# Mutating an antibody Fv against a PadR family regulator

Target, a PadR family transcriptional regulator from unclassified Spirochaetota (possibly one domain of it): MADVMIHEFLLGFIKIYILQYAEKEPVYGKEIHDQLQEYGYKISFGTLYNTFHGFEEKGYLIHEDRNINGKIRKYYTLTDRGKEAFNKAKEKAKELFDALYE

Starting Fv: VH: QVQLPESGPRLVKPSETLSLTCSVSGESIISAAIYWTWIRQHPGKGLEWIGNINFLGGTLYSPSLKTRLTISIDTSKNQFYLRLNSATAADTAVYYCARFHHGGYDGGGGEHGMDVWGQGTTVTVSS VL: DIVMTQSPLSLPVTPGEPASISCRSSQSLLDDYDFNQLDWYLQKPGQSPQLLIYLASNRASGVPDRFSGSGSGTYFTLKISRVEAEDVGVYYCMQSLYYPKTFGQGTKVEIK

In silico complex, binder last:
């Protein structure tokens, strides 16, 4: 029972985590997948890729194909619009957490 | 509905620059998850990838052409371009533009691959 | 460069019968997301290429279900369950995992 609610909460957290990472450096999806797995979070590559695609459709991320040792990798970076959305999301998350501890 | 007509001179003299335009109609060239692509086909031969560009101007070029090749984009005209300097007879080919769509792996967000192609334009490099 | 080898290079067919084309890559096309970066294209006589199958096994929009793709890693197969006259042309596989992107040499399918 609690599994479903915790899973839905973690999907929202994963989105904020992706934007935070992308603010610091270009992000490759496998790196995010592997880091989440180290924290004990299992997410399908399809869901992760669709999350990147959704952010790109909204204009928060943009990808560039790079030649990395002969392989083509998609790297995602945060746009100015994405940075604004991320800052608003952080502000709202802080407000919610503050309210939870009253 | 989406169309990618190619245009430009069909005869190019050796040592001159081969220049082509791809006009994107039916959608904006400012499209997420798309790389705008050039492909060519030599007479009686198969297909060769030349290079691609995203709407912010990020490029990737075939290594065999890289030193002579420029791909550029003009989002205000909804067009992208091919310039190949120092043309030789070996550059004689049919040139295609294509849209390489990076859709979702589970079918979300559309298909993956070159799902729309131009009709092709023949360029001959000859004296 | 990744070499894509198609077999056969010429495939005469009888309408109504099955056909099969293979594509072999010099390295695995399985990407870091466990998807095969292999697409199939058909170039009908006098036409531009058209997408048939993407990511090894997914039919593109509008492609009849008599076409199917399978395989993983270094070996891939395109099958036509019952060939029709409109299926003639040159079939190409293409890999998009390695730089530069490369095509197979093509398989010409024609009616006997």
């Amino acid at each position: 029972m609690a599994d479903v609610m915790i899973h839905e909460f973690l999907l929202g957290f994963i989105k904020i985590y992706i934007l935070q990472y992308a603010e610091k450096e270009p992000v490759y999806g496998k790196e995010i997948h592997d880091q989440l797995q180290e924290y004990g979070y299992k997410i399908s590559f399809g869901t992760l890729y669709n999350t990147f695609h959704g952010f790109e459709e909204k204009g928060y991320l943009i990808h560039e194909d790079r030649n990395i040792n002969g392989k083509i990798r998609k790297y995602y970076t945060l746009t100015d619009r994405g940075k604004e959305a991320f800052n608003k999301a952080k502000e709202k998350a802080k407000e919610l957490f503050d309210a939870l501890y009253e | 509905q989406v169309q990618l007509p190619e245009s430009g001179p069909r005869l190019v003299k050796p040592s001159e620059t081969l220049s082509l335009t791809c006009s994107v109609s039916g959608e904006s060239i400012i499209s997420a998850a798309i790389y705008w692509t050039w492909i060519r086909q030599h007479p009686g031969k198969g297909l060769e990838w030349i290079g691609n560009i995203n709407f912010l101007g990020g490029t990737l070029y075939s290594p065999s052409l890289k030193t002579r090749l420029t791909i550029s984009i003009d989002t205000s005209k909804n067009q992208f371009y091919l310039r190949l300097n120092s043309a030789t007879a070996a550059d004689t080919a049919v040139y295609y533009c294509a849209r390489f769509h990076h859709g979702g792996y589970d079918g979300g967000g559309g298909e993956h691959g070159m799902d729309v192609w131009g009709q092709g334009t023949t360029v001959t490099v000859s004296s | 460069d990744i070499v894509m080898t198609q077999s056969p290079l010429s495939l005469p067919v009888t309408p109504g019968e099955p056909a099969s084309i293979s594509c072999r890559s010099s390295q695995s096309l399985l990407d870091d997301y466990d998807f095969n970066q292999l697409d199939w294209y058909l170039q009908k006589p006098g036409q531009s290429p058209q997408l048939l199958i993407y990511l090894a096994s997914n039919r593109a929009s509008g492609v009849p279900d008599r076409f199917s793709g399978s395989g993983s890693g270094t070996y891939f197969t395109l099958k036509i369950s019952r060939v029709e006259a409109e299926d003639v042309g040159v079939y190409y596989c293409m890999q998009s995992l390695y730089y530069p992107k490369t095509f197979g040499q093509g398989t010409k399918v024609e009616i006997k």

The site spans a helical face (including F45, Y49, H53 and E56) and strands covering I62–N67 and K71–K74. HC and LC mark the binder's heavy and light chains, each numbered sequentially; unprefixed residues belong to the target. Every binding call comes from a prediction of the interface, and the structures too are computed, not measured.

## LC S28→E

LC S28, in CDR-L1, makes no steady target contact. With glutamate here, predicted binding is down against the running best, the starting Fv. The variant has no reliable pose, so contacts cannot explain the loss, and the mutation is dropped.

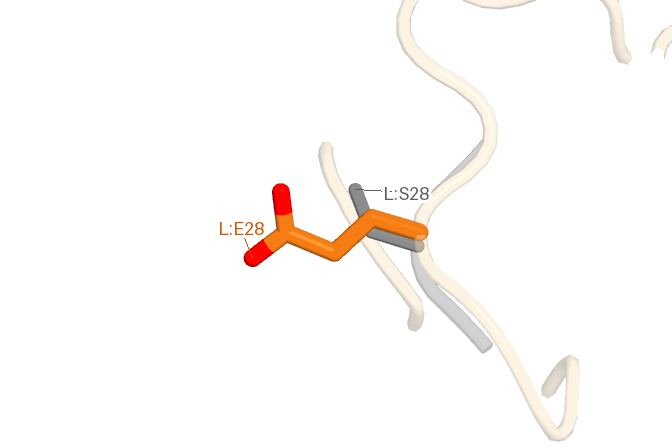
LC S28→E, with the old side chain gray and the new one orange; target residues, blue in the close-ups, are too distant to appear here. In every panel, a dashed line is a polar contact in that particular model; some don't hold up in repeat predictions, and the text doesn't count them.

## HC A32→P + LC S96→R

HC A32 (CDR-H1) rests against E56, and LC S96 (CDR-L3) grazes I72. Carrying both mutations, the binder is predicted to attach about as firmly as before. Each new residue repeats the old contact, while LC D32 loses its Y28 packing and K71 salt bridge. Neither mutation is kept.

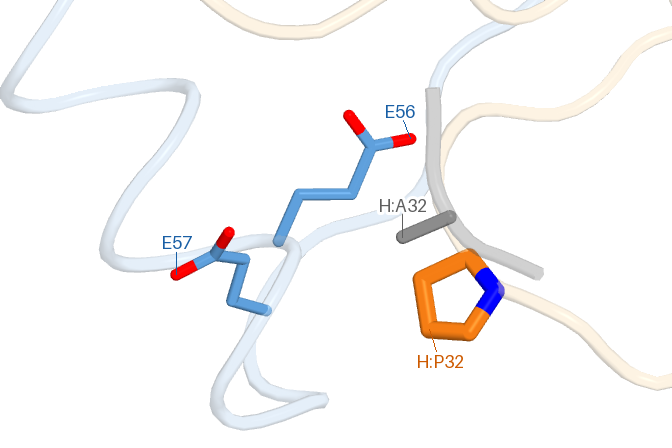
HC A32→P with target E56 and E57.

## HC Y35→D + LC D32→N

HC Y35 (CDR-H1) lies against H63 and D65 and hydrogen-bonds to the D65 backbone. LC D32 (CDR-L1) hydrogen-bonds to Y28, contacts K30 and pairs with K71. The pair leaves the predicted interaction essentially alone.

HC D35 hydrogen-bonds to H63 but sits near the like-charged D65, and LC N32 only brushes F45. The contacts do not explain why this costs so little. The running best stands.

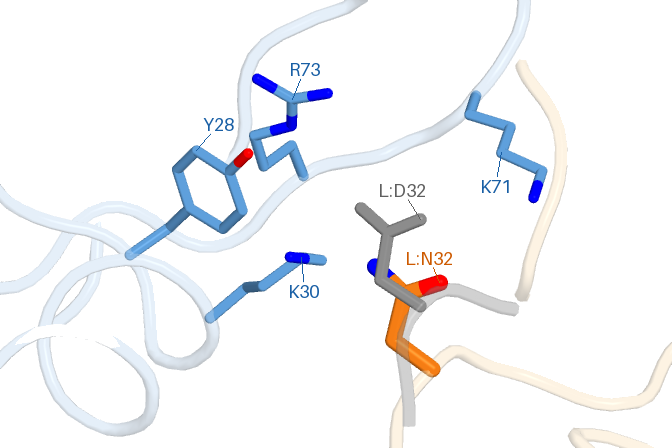
LC D32→N with target Y28, K30, K71 and R73.

## HC N54→D + HC G103→D

HC N54 (CDR-H2) hydrogen-bonds to the H63 backbone; HC G103 (CDR-H3) has no steady contact. Together the mutations weaken predicted binding, and no dependable pose emerges. Aspartate lacks asparagine's side-chain hydrogen-bond donor, and replacing glycine restricts a loop, so either could be responsible. Both are dropped.

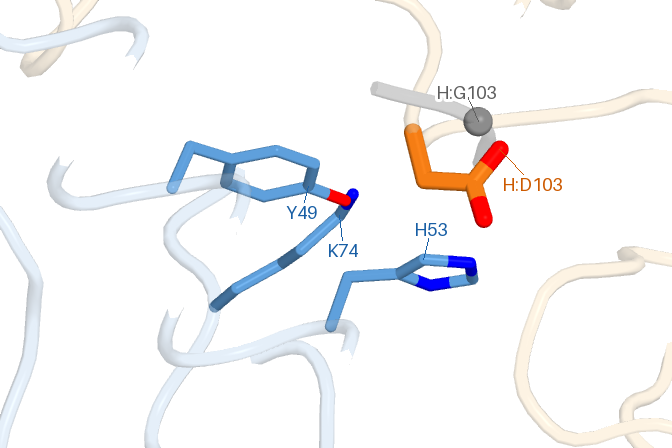
HC G103→D with target Y49, H53 and K74.

## LC Y99→G

LC Y99 (CDR-L3) lies against N67 and I72 and makes a backbone-to-backbone hydrogen bond with G70. The predicted outcome is a loss of binding, with the pose left uncertain. Glycine removes the ring and probably loosens the backbone that pairs with the target. Tyrosine stays.

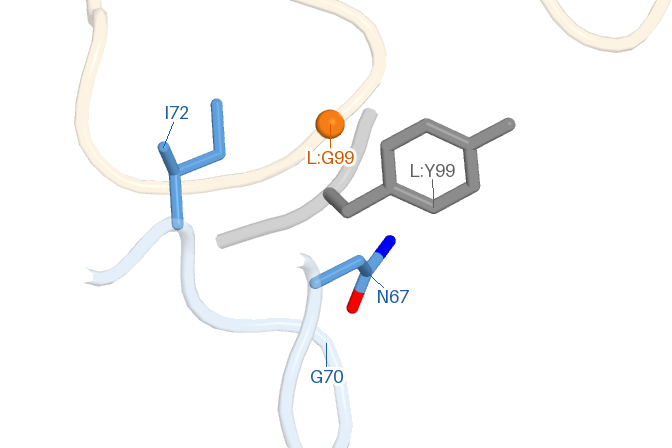
LC Y99→G with target N67, G70 and I72.

## HC Y105→R

HC Y105 (CDR-H3) packs against Y49. This variant and the running best are predicted to bind about the same. Arginine only skims Y49 and N50, and the LC D32–K71 salt bridge disappears, which suggests neither original contact is decisive in this design. The mutation is not kept.

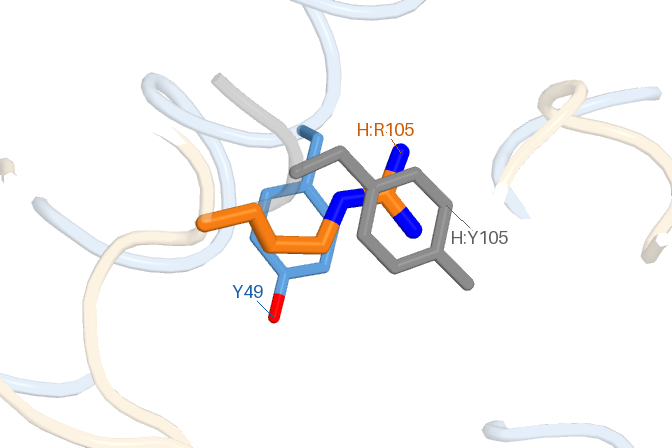
HC Y105→R with target Y49.

## LC L97→M

LC L97 (CDR-L3) hydrogen-bonds to I72, backbone to backbone. With methionine, predicted binding is flat. The bond survives, as expected for a main-chain contact, and the side chain gains packing against K71 while LC D32 loses its salt bridge there. Leucine stays.

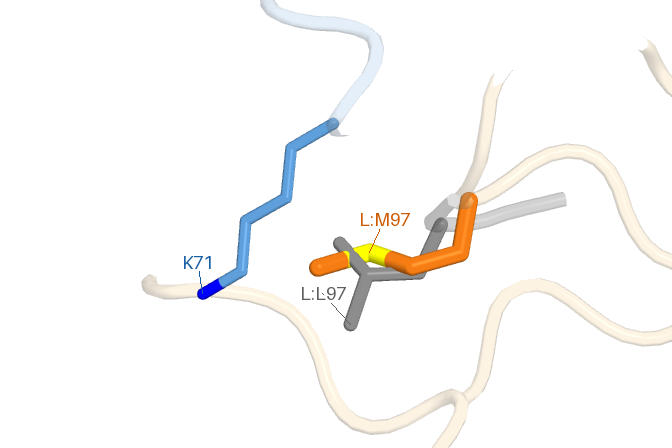
LC L97→M with target K71.

## HC A33→G

HC A33 (CDR-H1) lightly touches H53, E56 and H63. Carrying glycine, the binder is expected to attach with much the same firmness. Faint contacts with E56 and H63 remain, and LC Y33 picks up K30. The methyl group apparently contributes little, and the running best is unchanged.

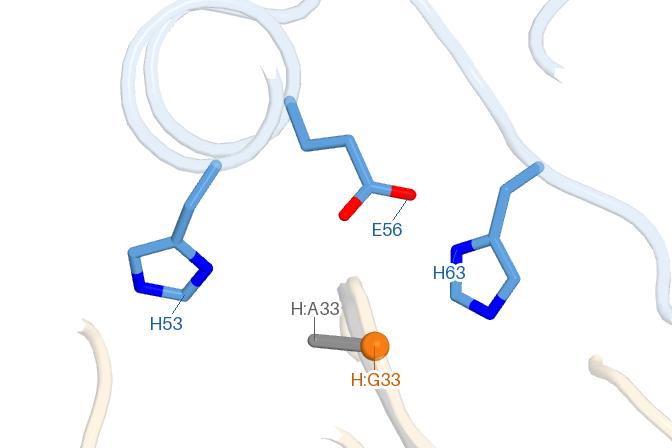
HC A33→G with target H53, E56 and H63.

## HC D106→S + LC K101→R

HC D106 (CDR-H3) grazes N50, and LC K101 (CDR-L3) sits against I72. The pair makes no real difference to the modelled interaction. Serine still grazes N50; arginine keeps I72 and adds a salt bridge to D65. The LC D32–K71 bridge is lost, possibly offsetting that addition. Neither mutation is carried forward.

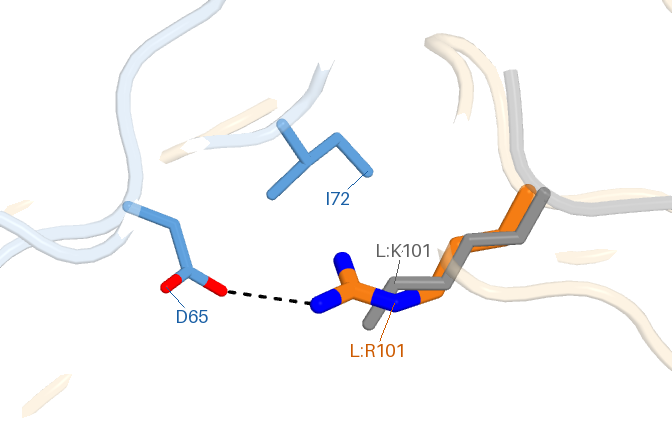
LC K101→R with target D65 and I72.

## HC G58→H

HC G58 (CDR-H2) has no steady contact with the target. Histidine improves predicted binding. Its ring settles against E64, while HC A33 gains a backbone hydrogen bond to E56 and HC L60 gains packing against D65. A polar ring likely suits this acidic stretch of strand and may help seat the neighboring loops. This variant becomes the running best.

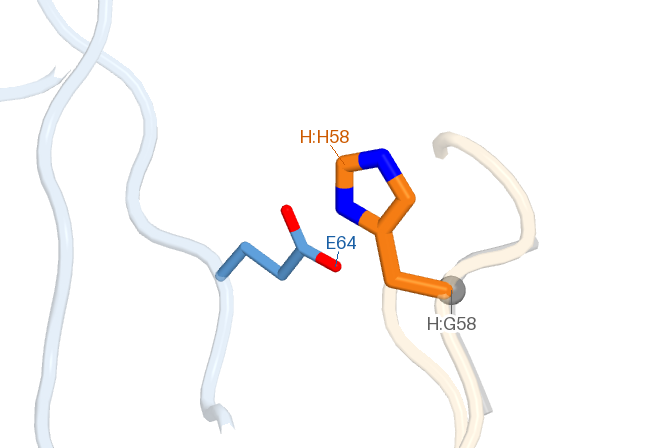
HC G58→H with target E64.

## LC Y98→R

LC Y98 (CDR-L3) packs against K71. The predicted outcome is a large loss of binding, and the variant cannot be placed with confidence. A plausible reading is that an aromatic ring suits the lysine's aliphatic stem, whereas arginine brings positive charges together. The mutation is dropped.

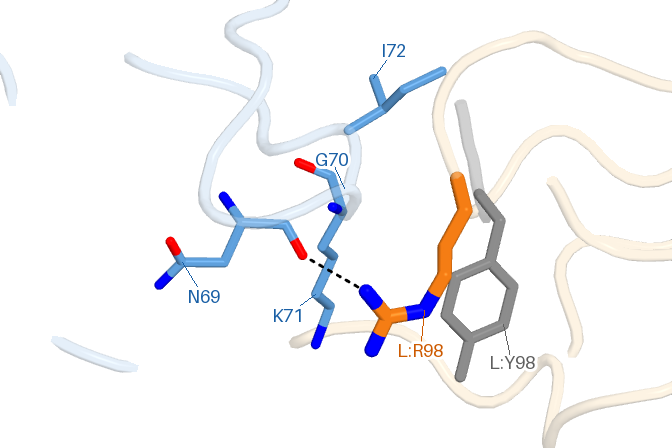
LC Y98→R with target N69, G70, K71 and I72.

## HC H102→Y

In the running best, HC H102 (CDR-H3) contacts H63 and K74 and has a backbone hydrogen bond with Y49. The tyrosine variant is predicted to bind tighter.

Tyrosine keeps the H63 and K74 packing and adds a hydrogen bond to D65, while the backbone bond switches to H53. HC G109 loses its own backbone bond to H53, and HC A33 gains packing against E56. The longer, hydroxyl-tipped ring probably helps by reaching the carboxylate without giving up its neighbors. It joins HC G58→H in the running best.

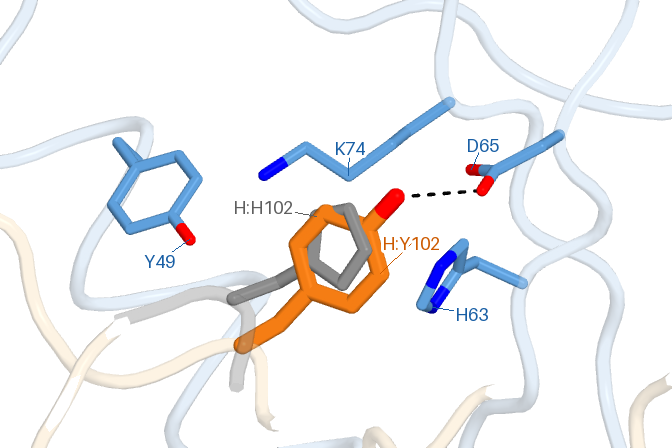
HC H102→Y with target Y49, H63, D65 and K74.

## HC L60→V + HC D106→N

HC L60 (CDR-H2) now lies against D65 and I72, and HC D106 hydrogen-bonds to N50. With both mutations, predicted binding is down. The shorter valine loses I72 and hardly reaches D65, and asparagine holds no steady contact. New packing by LC L97 on K71 and LC Y98 on G70 apparently does not compensate. Either mutation could account for the drop, and neither is kept.

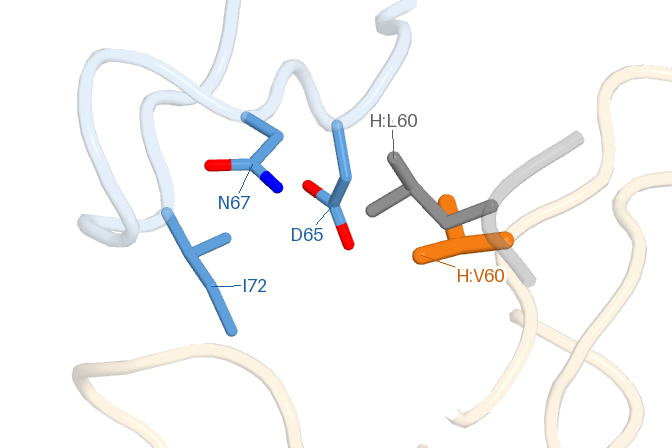
HC L60→V with target D65, N67 and I72.

## HC A33→L + LC F35→L

HC A33 touches E56 and has a backbone hydrogen bond with it; LC F35 (CDR-L1) has no steady contact. Carrying both leucines, the binder is predicted to attach more firmly.

HC L33 keeps the hydrogen bond and spreads across H53, E56 and E57, while LC L35 meets Y49. HC Y105 gains F45 and G46, although HC Y35 loses a contact with E64. Fuller coverage of the helical face is the likely reason, but the two contributions cannot be separated. Both enter the running best.

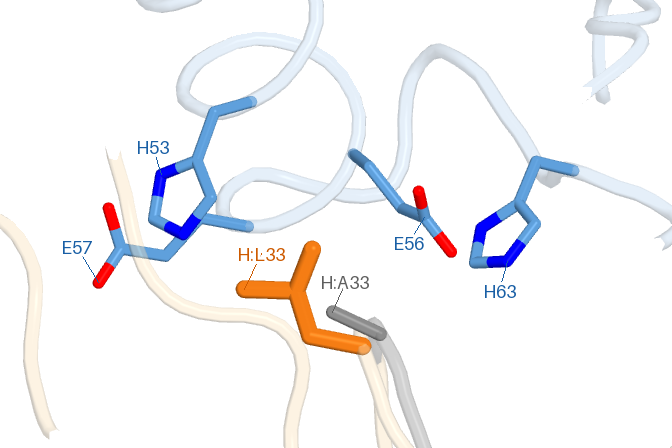
HC A33→L with target H53, E56, E57 and H63.

## LC K101→R

LC K101 still sits against I72, and this time it is mutated alone. Arginine leaves the predicted interaction about where it was. It again keeps I72 and forms a salt bridge with D65, so that charge pair seems to add little, perhaps because it costs as much in desolvation as it returns. Lysine stays.

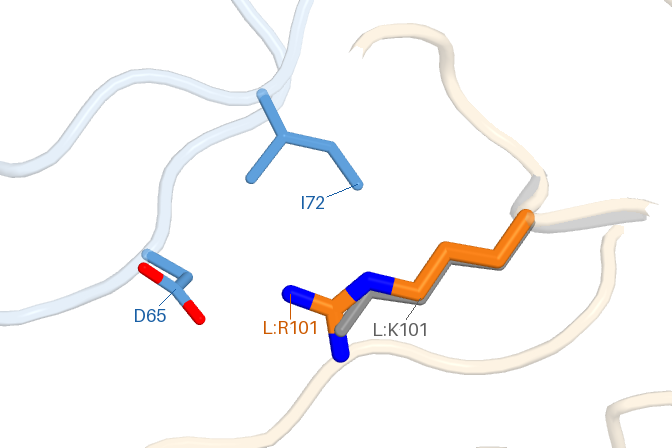
LC K101→R with target D65 and I72.

## The resulting design

The overall best carries HC A33→L + HC G58→H + HC H102→Y + LC F35→L. It is predicted to bind far better than the starting Fv, with a confidently modelled interface.

Final Fv: VH: QVQLPESGPRLVKPSETLSLTCSVSGESIISALIYWTWIRQHPGKGLEWIGNINFLGHTLYSPSLKTRLTISIDTSKNQFYLRLNSATAADTAVYYCARFHYGGYDGGGGEHGMDVWGQGTTVTVSS VL: DIVMTQSPLSLPVTPGEPASISCRSSQSLLDDYDLNQLDWYLQKPGQSPQLLIYLASNRASGVPDRFSGSGSGTYFTLKISRVEAEDVGVYYCMQSLYYPKTFGQGTKVEIK

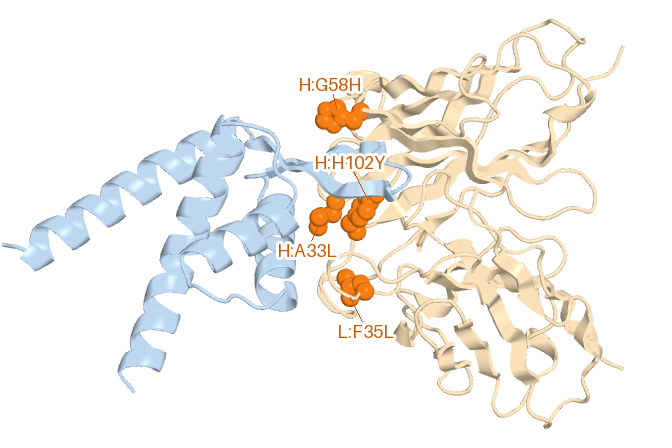
The final complex, with the target pale blue, the binder pale orange and the side chains that differ from the start as orange spheres.

## What the target wants

Along the strands, the predictions favor rings and backbone hydrogen bonds. LC L97 and LC Y99 pair with the main chain of I72 and G70, with tyrosine preferred at LC 98 against K71 and at LC 99 against N67. HC H58 covers E64, and HC Y102 packs against H63 and K74 while hydrogen-bonding to D65. The best design also retains HC N54 on the H63 backbone, HC F55 and HC L56 on I62, and HC L60 on I72.

On the helical face, they favor broader nonpolar packing, supplied jointly by HC L33 over H53, E56 and E57 and LC L35 against Y49, alongside HC Y105.

Salt bridges look less valuable: losing the one to K71 or adding one to D65 can leave predicted binding flat. The predictions argue most strongly against arginine at LC 98. They also disfavor glycine at LC 99, glutamate at LC 28, and the pairs HC N54→D + HC G103→D and HC L60→V + HC D106→N.